# A minibinder against a bacterial SCP2 domain-containing protein

A methionine lay in the middle of the site, on a helix of the target, a bacterial SCP2 domain-containing protein. A 78-residue minibinder faced it with helices 2 and 3. All structures and binding effects described here were computed, and none was measured.

Target sequence: MKINLADGAKEIGLAIMLQDLIVQNIEQHPHKLNDFKKLDMVIGLEVSDAAIKLTLEFSNCTLTIQPGIAGQPALNITADAATVMNLSNQKIKWGLPYYFDESGREIIKAMRSGRLRVTGMIRHFASLIRFSRVMSVH

Starting binder: MSKIEKLIKKFSKAERQIARFLLFLLKYRGPNEARVKYYRKAVYNFISSLSNKRKRKAAKKRVDEVIDAFVEELREEN

Co-folded model of the target and the binder:
Amino acid sequence: MKINLADGAKEIGLAIMLQDLIVQNIEQHPHKLNDFKKLDMVIGLEVSDAAIKLTLEFSNCTLTIQPGIAGQPALNITADAATVMNLSNQKIKWGLPYYFDESGREIIKAMRSGRLRVTGMIRHFASLIRFSRVMSVH
Amino acid sequence: MSKIEKLIKKFSKAERQIARFLLFLLKYRGPNEARVKYYRKAVYNFISSLSNKRKRKAAKKRVDEVIDAFVEELREEN
């Protein structure tokens, strides 16, 4: 497993924090390495209240984080900063995101209010679940 | 309510989640001086990206207070 910050991403605090989060999640929960390996796609992340856009390119057990939205992301996640950071707190039960605790209910509220939007979710549902597991500290 | 939780309550919603994320990283990685400096810089950058320019200095000060209190708490457990 390798996580690279492309040029320009090293100066974006969120990119640095995501790199360390994912490393830490897999170190604490080694089975998540399988989810990481199976993520073979481009995921866009747009943080609406911070004017931050990142491209997360997963390929060959490697993540490259780039500034901006490059190419055509298979999944594109748009959310405010609070919701993006809350993804790390989402519990996983039976391999799926759990929505019935405080963190999960905040995710649902964000989707209902439009603060969280995910394009490509239906077409790439399995990959979204894998990404959610990799992002979670649980 | 703990001292850390009282300090975090002073943050905006976005800043609070960023601070909790930082404290999680510090707890797992340990409060090494170089690591604290590195994560503090990353959090400052993220907070500076938020749209409310007038509150950035106060937000950075709140982050410093929380980090310093948390690092002291972790080191004092011995």
């Amino acid at each position: 497993m390798k996580i690279n910050l492309a040029d320009g991403a090293k100066e974006i605090g969120l990119a640095i924090m995501l790199q360390d989060l994912i490393v830490q999640n897999i170190e604490q929960h080694p089975h998540k390495l399988n989810d990481f390996k199976k993520l073979d796609m481009v995921i866009g992340l747009e943080v609406s209240d911070a004017a931050i856009k990142l491209t997360l390119e997963f390929s060959n057990c490697t993540l490259t984080i780039q500034p901006g939205i490059a190419g055509q992301p298979a999944l594109n996640i748009t959310a405010d900063a609070a919701t993006v950071m809350n993804l790390s707190n989402q519990k996983i039960k039976w391999g799926l995101p759990y929505y019935f605790d405080e963190s999960g209910r905040e995710i649902i509220k964000a989707m209902r209010s439009g603060r969280l939007r995910v394009t490509g979710m239906i077409r790439h549902f399995a990959s979204l679940i894998r990404f959610s597991r990799v992002m979670s500290v649980h | 309510m703990s001292k850390i939780e009282k300090l975090i309550k002073k943050f905006s919603k976005a800043e609070r989640q960023i601070a909790r994320f930082l404290l999680f990283l510090l707890k797992y990685r340990g409060p090494n001086e170089a690591r604290v400096k590195y994560y503090r810089k990353a959090v400052y950058n993220f907070i500076s990206s938020l749209s409310n320019k007038r509150k950035r200095k106060a937000a950075k000060k709140r982050v410093d207070e929380v980090i310093d209190a948390f690092v002291e708490e972790l080191r004092e457990e011995n």

That methionine, the target's M17, formed a hydrophobic patch with L14, L21, I52 and M85, bordered by the polar D20, Q24 and E27. Each trial made replacements in the template, meaning the best binder so far, and was compared with it.

## Helices 2 and 3 over the hydrophobic patch

In trial 1, incorporating I18Y/Y38V was predicted to reduce affinity. The binder's I18, on helix 2, had only grazed the target's M17 and M85, while Y38, on helix 3, had rested against the target's I16. The variant had no reliable placement on the target. Tyrosine may have crowded the patch, or valine may have been too short to cover I16. The starting binder remained the template.

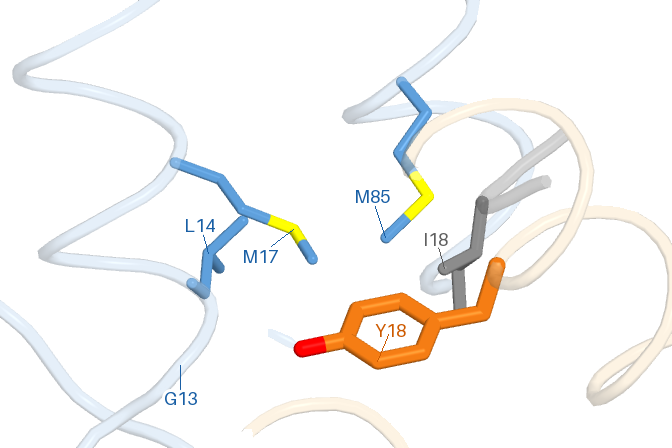
I18Y near the target's G13, L14, M17 and M85, with the old side chain gray, the new one orange and target residues blue. Here and below, any dashes link polar atoms that lie close in one sampled model; only those that persist from model to model count as bonds in the text.

With R29L/F46L in trial 2, binding was likely to be poorer, and the pair was dropped. On helix 2, R29 had formed a salt bridge with the target's E27. On helix 3, F46 had nestled among the target's L14, I52, A81 and M85. No trustworthy complex emerged. Leucine cannot form a salt bridge and fills less space than phenylalanine, so either replacement could have been responsible.

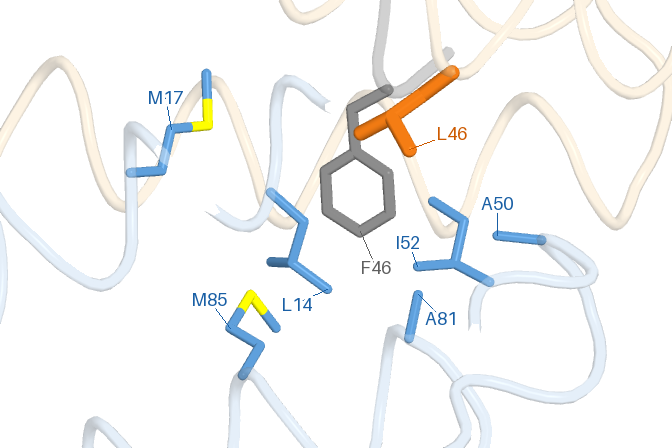
F46L among the target's L14, M17, A50, I52, A81 and M85.

## Helix 3 and the loop beyond it

Introduced into the template in trial 3, S51K produced a predicted gain in binding. Serine, in the loop after helix 3, had made a backbone-to-backbone hydrogen bond with the target's D49. Lysine kept it, added a hydrogen bond to the backbone of the target's S48, and lay along D49 and A50. Its longer reach probably secured this acidic loop, where the binder's K55 also gained a salt bridge with D49. S51K was carried forward.

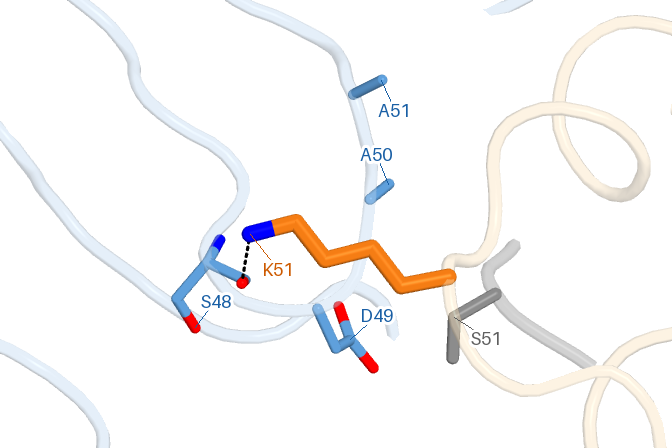
S51K beside the target's S48, D49, A50 and A51.

In trial 4, introducing A42G sharply lowered the computed affinity. The alanine's methyl group, on helix 3, had touched the target's I16, and without it the binder could not be placed with confidence. Glycine removes that contact and tends to destabilize helices, either of which might explain the loss. Alanine stayed.

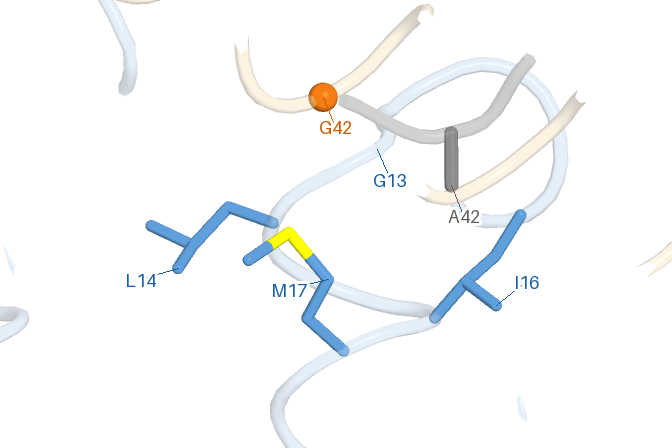
A42G facing the target's G13, L14, I16 and M17.

The model said that S49L, in trial 5, greatly weakened the interface. At the end of helix 3, serine had sat against the target's I52 while its backbone hydrogen-bonded to that of the target's A51. The variant gave no dependable binding geometry. So close an approach between backbones probably left too little room for leucine, and serine was retained.

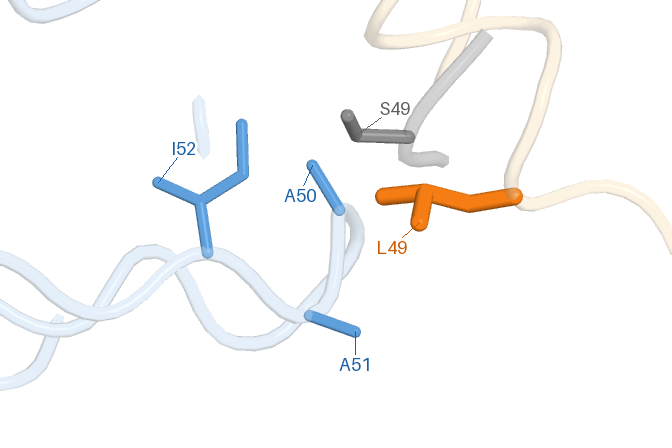
S49L next to the target's A50, A51 and I52.

## Around the target's methionines

Incorporating F21P/Y28T in trial 6 was expected to reduce affinity severely. Both positions lay on helix 2, where F21 had covered the target's M17, L21, M85 and S88, and Y28 had leaned on the target's Q24 and Q28. The variant's position on the target was unresolved. Proline in mid-helix breaks backbone hydrogen bonding and was the likelier culprit, although threonine was not tested separately. Neither was kept.

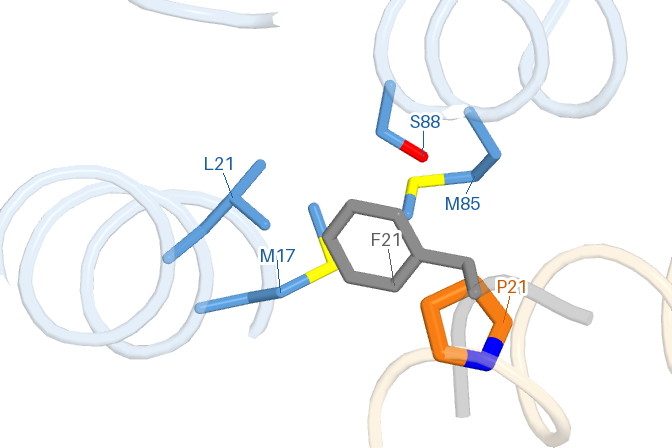
F21P opposite the target's M17, L21, M85 and S88.

With F21K in trial 7, binding was likely to be better. Lysine gave up phenylalanine's contact with the target's L21, but its hydrocarbon stem still lay on M17 and M85, and its amino group hydrogen-bonded to the target's S88 and N89. The binder's I18 also settled onto the target's M17. Position 21 apparently straddled the boundary between nonpolar and polar surface, which would suit a greasy stem with a polar tip. F21K joined the template.

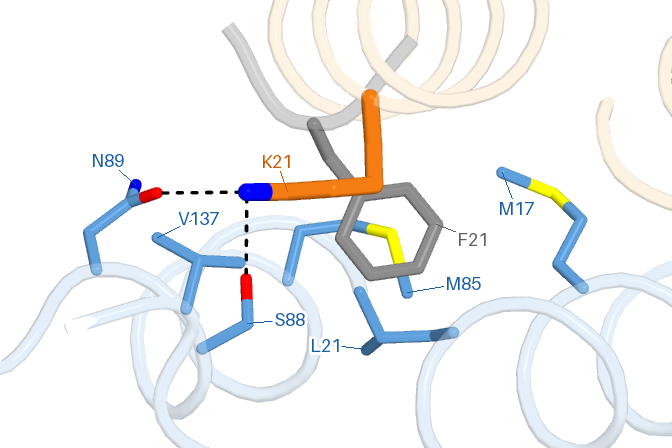
F21K with the target's M17, L21, M85, S88, N89 and V137.

Introduced together in trial 8, L25M/F46Y produced a large predicted loss in binding and were discarded. On helix 2, L25 had touched the target's D20 and L21, while F46 had been enclosed by the target's L14, M17, I52, A81 and M85. No credible complex was obtained. Forcing a hydroxyl into that nonpolar pocket was a plausible cause, though the more flexible methionine may have contributed.

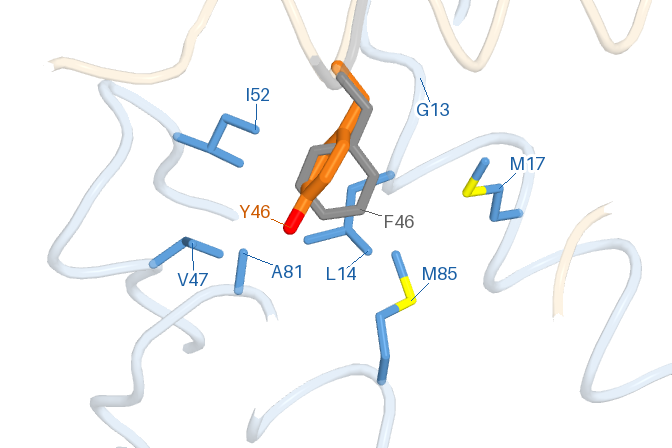
F46Y amid the target's G13, L14, M17, V47, I52, A81 and M85.

In trial 9, introducing A14Q lowered the modelled affinity by a wide margin. Alanine, early in helix 2, had just brushed the target's D49, A81 and A82, and the glutamine variant found no convincing fit. Those light contacts may have marked a narrow gap that a longer side chain could not enter. The template was unchanged.

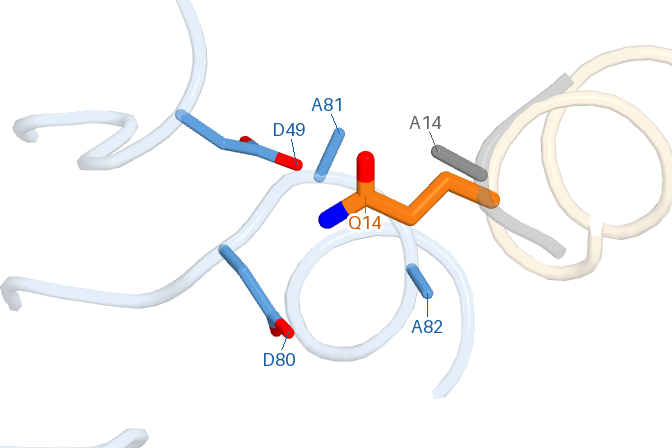
A14Q, with the variant laid onto the earlier design's pose, near the target's D49, D80, A81 and A82.

## The polar rim and its neighbors

The model said that Q17A/R29D, in trial 10, strengthened the interface. On helix 2, alanine preserved glutamine's contacts with the target's A82 and M85, suggesting that the amide was unnecessary. R29 had by then paired with the target's D20, and aspartate turned that salt bridge into a meeting of like charges, normally a penalty. However, the binder's R35 took over the bridge, Y38 gained a hydrogen bond to the target's Q19, and the L25 backbone gained one to the target's Q24. This rearrangement may have outweighed the repulsion. Both replacements were kept, with no way to divide the credit.

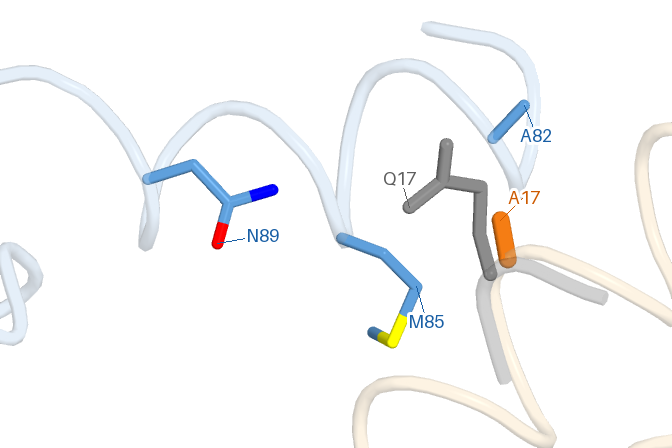
Q17A beside the target's A82, M85 and N89.

Incorporating K37E/Y38H, both on helix 3, was predicted to boost affinity in trial 11. Position 37 made no lasting target contact as either residue. Tyrosine at 38 had lain against the target's I16 and D20 and hydrogen-bonded to Q19 and D20. The smaller histidine kept the I16 contact and the bond to D20. The binder's Y39 moved its hydrogen bond from the target's D20 to Q24, and the binder's D29 no longer sat close to D20. Relief of that repulsion may have helped, though neither replacement was isolated. The pair entered the template.

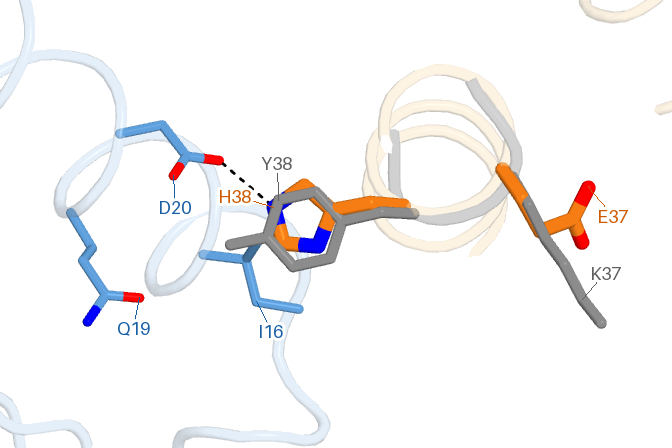
Y38H, made together with K37E, near the target's I16, Q19 and D20.

## The flanks of the site

With N45D/R75K in trial 12, binding was likely to be comparable. On helix 3, N45 had hydrogen-bonded to the backbone of the target's E11 and G13. Aspartate lost the E11 bond but kept the other and still rested on the target's I12 and G13, which was apparently enough. Position 75, on helix 4, had no steady contact before or after. The template stood.

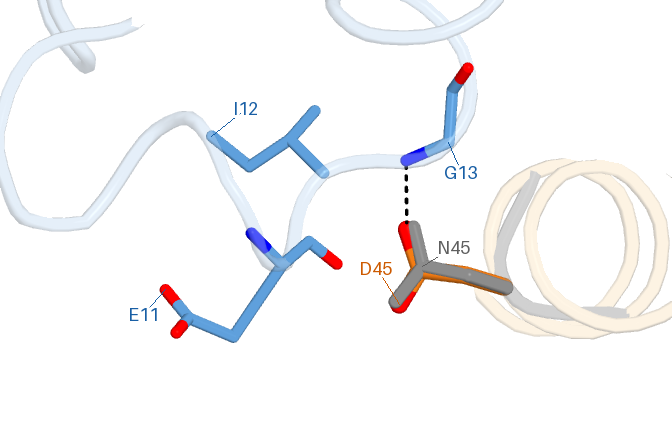
N45D against the target's E11, I12 and G13.

Introduced in trial 13, K13Q produced no net change in predicted binding. Near the start of helix 2, lysine had touched the target's A82 while sitting close to the target's positively charged R115. Glutamine removed the repulsion but scarcely reached A82, so the effects may have canceled. Lysine was retained.

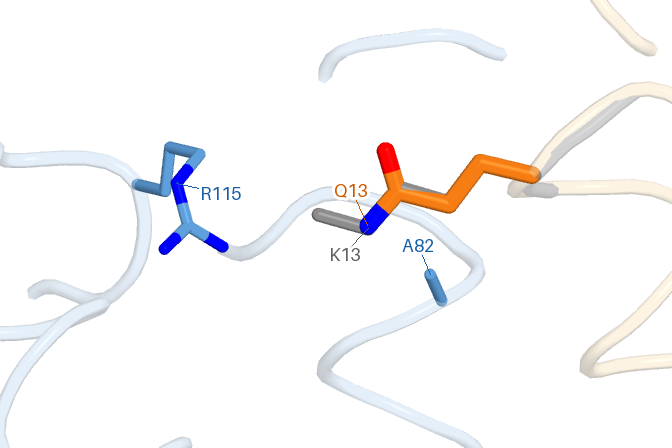
K13Q near the target's A82 and R115.

In trial 14, introducing K13P lowered the computed affinity, and it was not adopted. Proline made no stable target contact, losing lysine's touch on A82. Further along helix 2, the binder's A17 left the target's M85, and I18 and K21 left the target's M17. Despite new contacts elsewhere, the helix seemed to have shifted off the central patch.

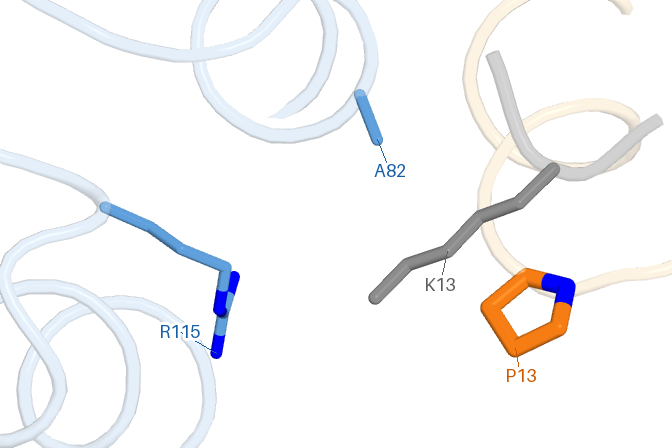
K13P with the target's A82 and R115.

The model said that Y28N/N45D, in trial 15, left the interface about as strong as before. Tyrosine had lain on the target's Q24 and Q28 and hydrogen-bonded to E27. Asparagine touched only Q24 and hydrogen-bonded to it, while the binder's D29 and Y39 lost their own bonds to that residue. D45 again kept the bond to the target's G13 but not to E11. This rim appeared to accept alternative polar arrangements, and the template stayed as it was.

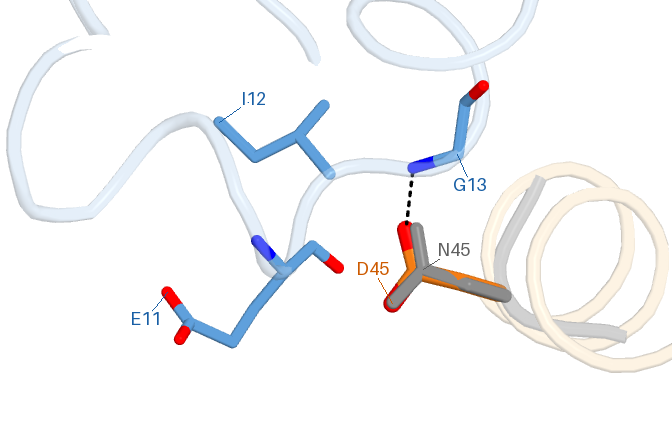
N45D, made together with Y28N, beside the target's E11, I12 and G13.

Incorporating A42L in trial 16 was expected to reduce affinity drastically. Leucine reached the target's G13 and M17 as well as alanine's partner, I16, but the binder's K13, A17 and I18 lost their hold on the target's A82, M85 and M17, respectively. The extra bulk probably wedged the partners apart. Taken with the glycine result, this suggested a space sized for a methyl group, and alanine remained.

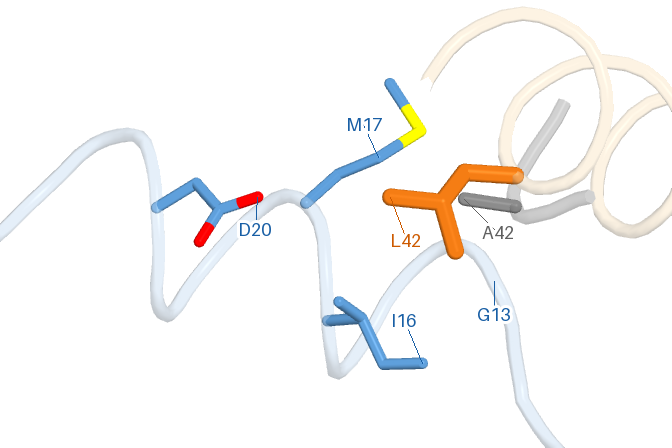
A42L against the target's G13, I16, M17 and D20.

With K13I in trial 17, binding was likely to be far poorer. Isoleucine touched the target's E106 instead of A82, and the binder's R16 and R20 formed salt bridges with the target's E102. Meanwhile, the binder's I18 and K21 came off the target's M17, and L25 came off the target's L21. As with proline, peripheral gains seemed to come at the expense of the center, though the contacts did not explain why isoleucine fared worse. It was set aside.

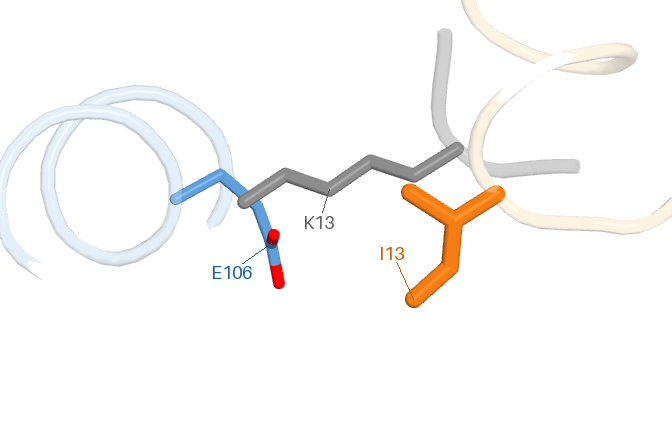
K13I near the target's E106, with the old binder laid onto the new pose.

Introduced in trial 18, F24N/N45D produced a large predicted loss in binding and were not kept. On helix 2, phenylalanine had rested on the target's V137, whereas asparagine hydrogen-bonded to the target's N89. D45 behaved as before, and the binder's A17 and I18 again left the target's methionines. Because N45D had been tolerated in other pairings, losing the aromatic ring at 24 was the more probable cause.

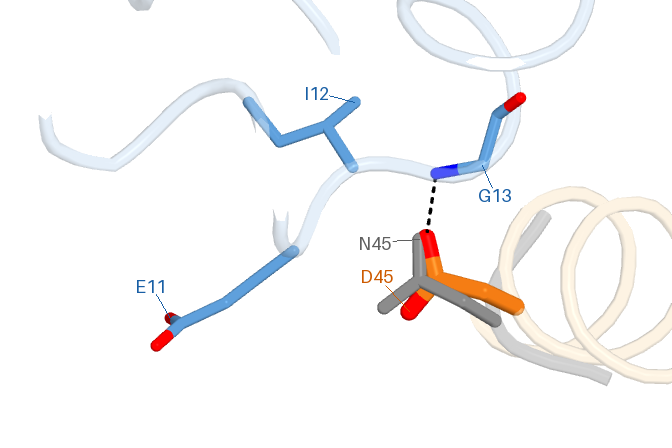
N45D, made together with F24N, at the target's E11, I12 and G13.

## The assembled interface

The best design was the template from trial 11, carrying Q17A/F21K/R29D/K37E/Y38H/S51K. Its predicted binding was far better than the starting binder's, and its interface was modelled with confidence.

Final binder: MSKIEKLIKKFSKAERAIARKLLFLLKYDGPNEARVEHYRKAVYNFISSLKNKRKRKAAKKRVDEVIDAFVEELREEN

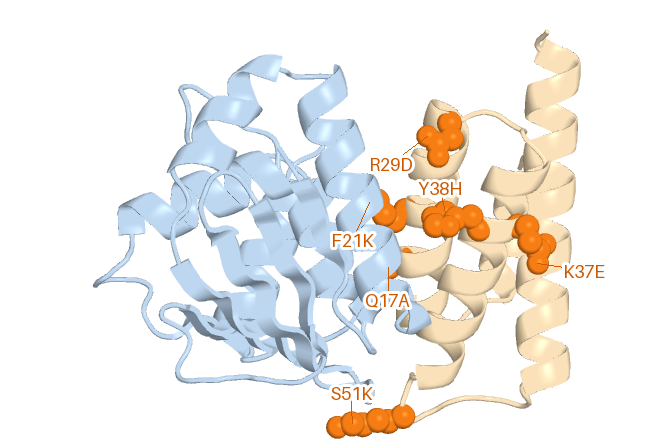
The whole final complex, with the target pale blue, the binder pale orange and side chains that differ from the start shown as orange spheres.

## What this target wants from a binder

The predictions favored keeping the target's M17 and M85 covered by the binder's A17, I18, K21, L25, V43 and F46. Phenylalanine appeared to suit the pocket at 46, although its alternatives were tried only in pairs, and the ring at 24 seemed to be needed against the target's V137. Lysine was favored at 21, where it spanned the methionines and the target's S88 and N89, and at 51, along the target's D49 loop.

At the polar rim, the best predicted arrangement had the binder's R35 and H38 engaging the target's D20, and D29 and Y39 engaging the target's Q24. Polar alternatives were tolerated at binder positions 13, 28 and 45.

Close-fitting binder positions favored small residues: alanine at 14 and 42, and serine at 49. The predictions argued against added bulk at any of them, glycine at 42, isoleucine at 13 and proline in helix 2. New contacts generally did not pay when they came with a looser hold on the target's central methionines.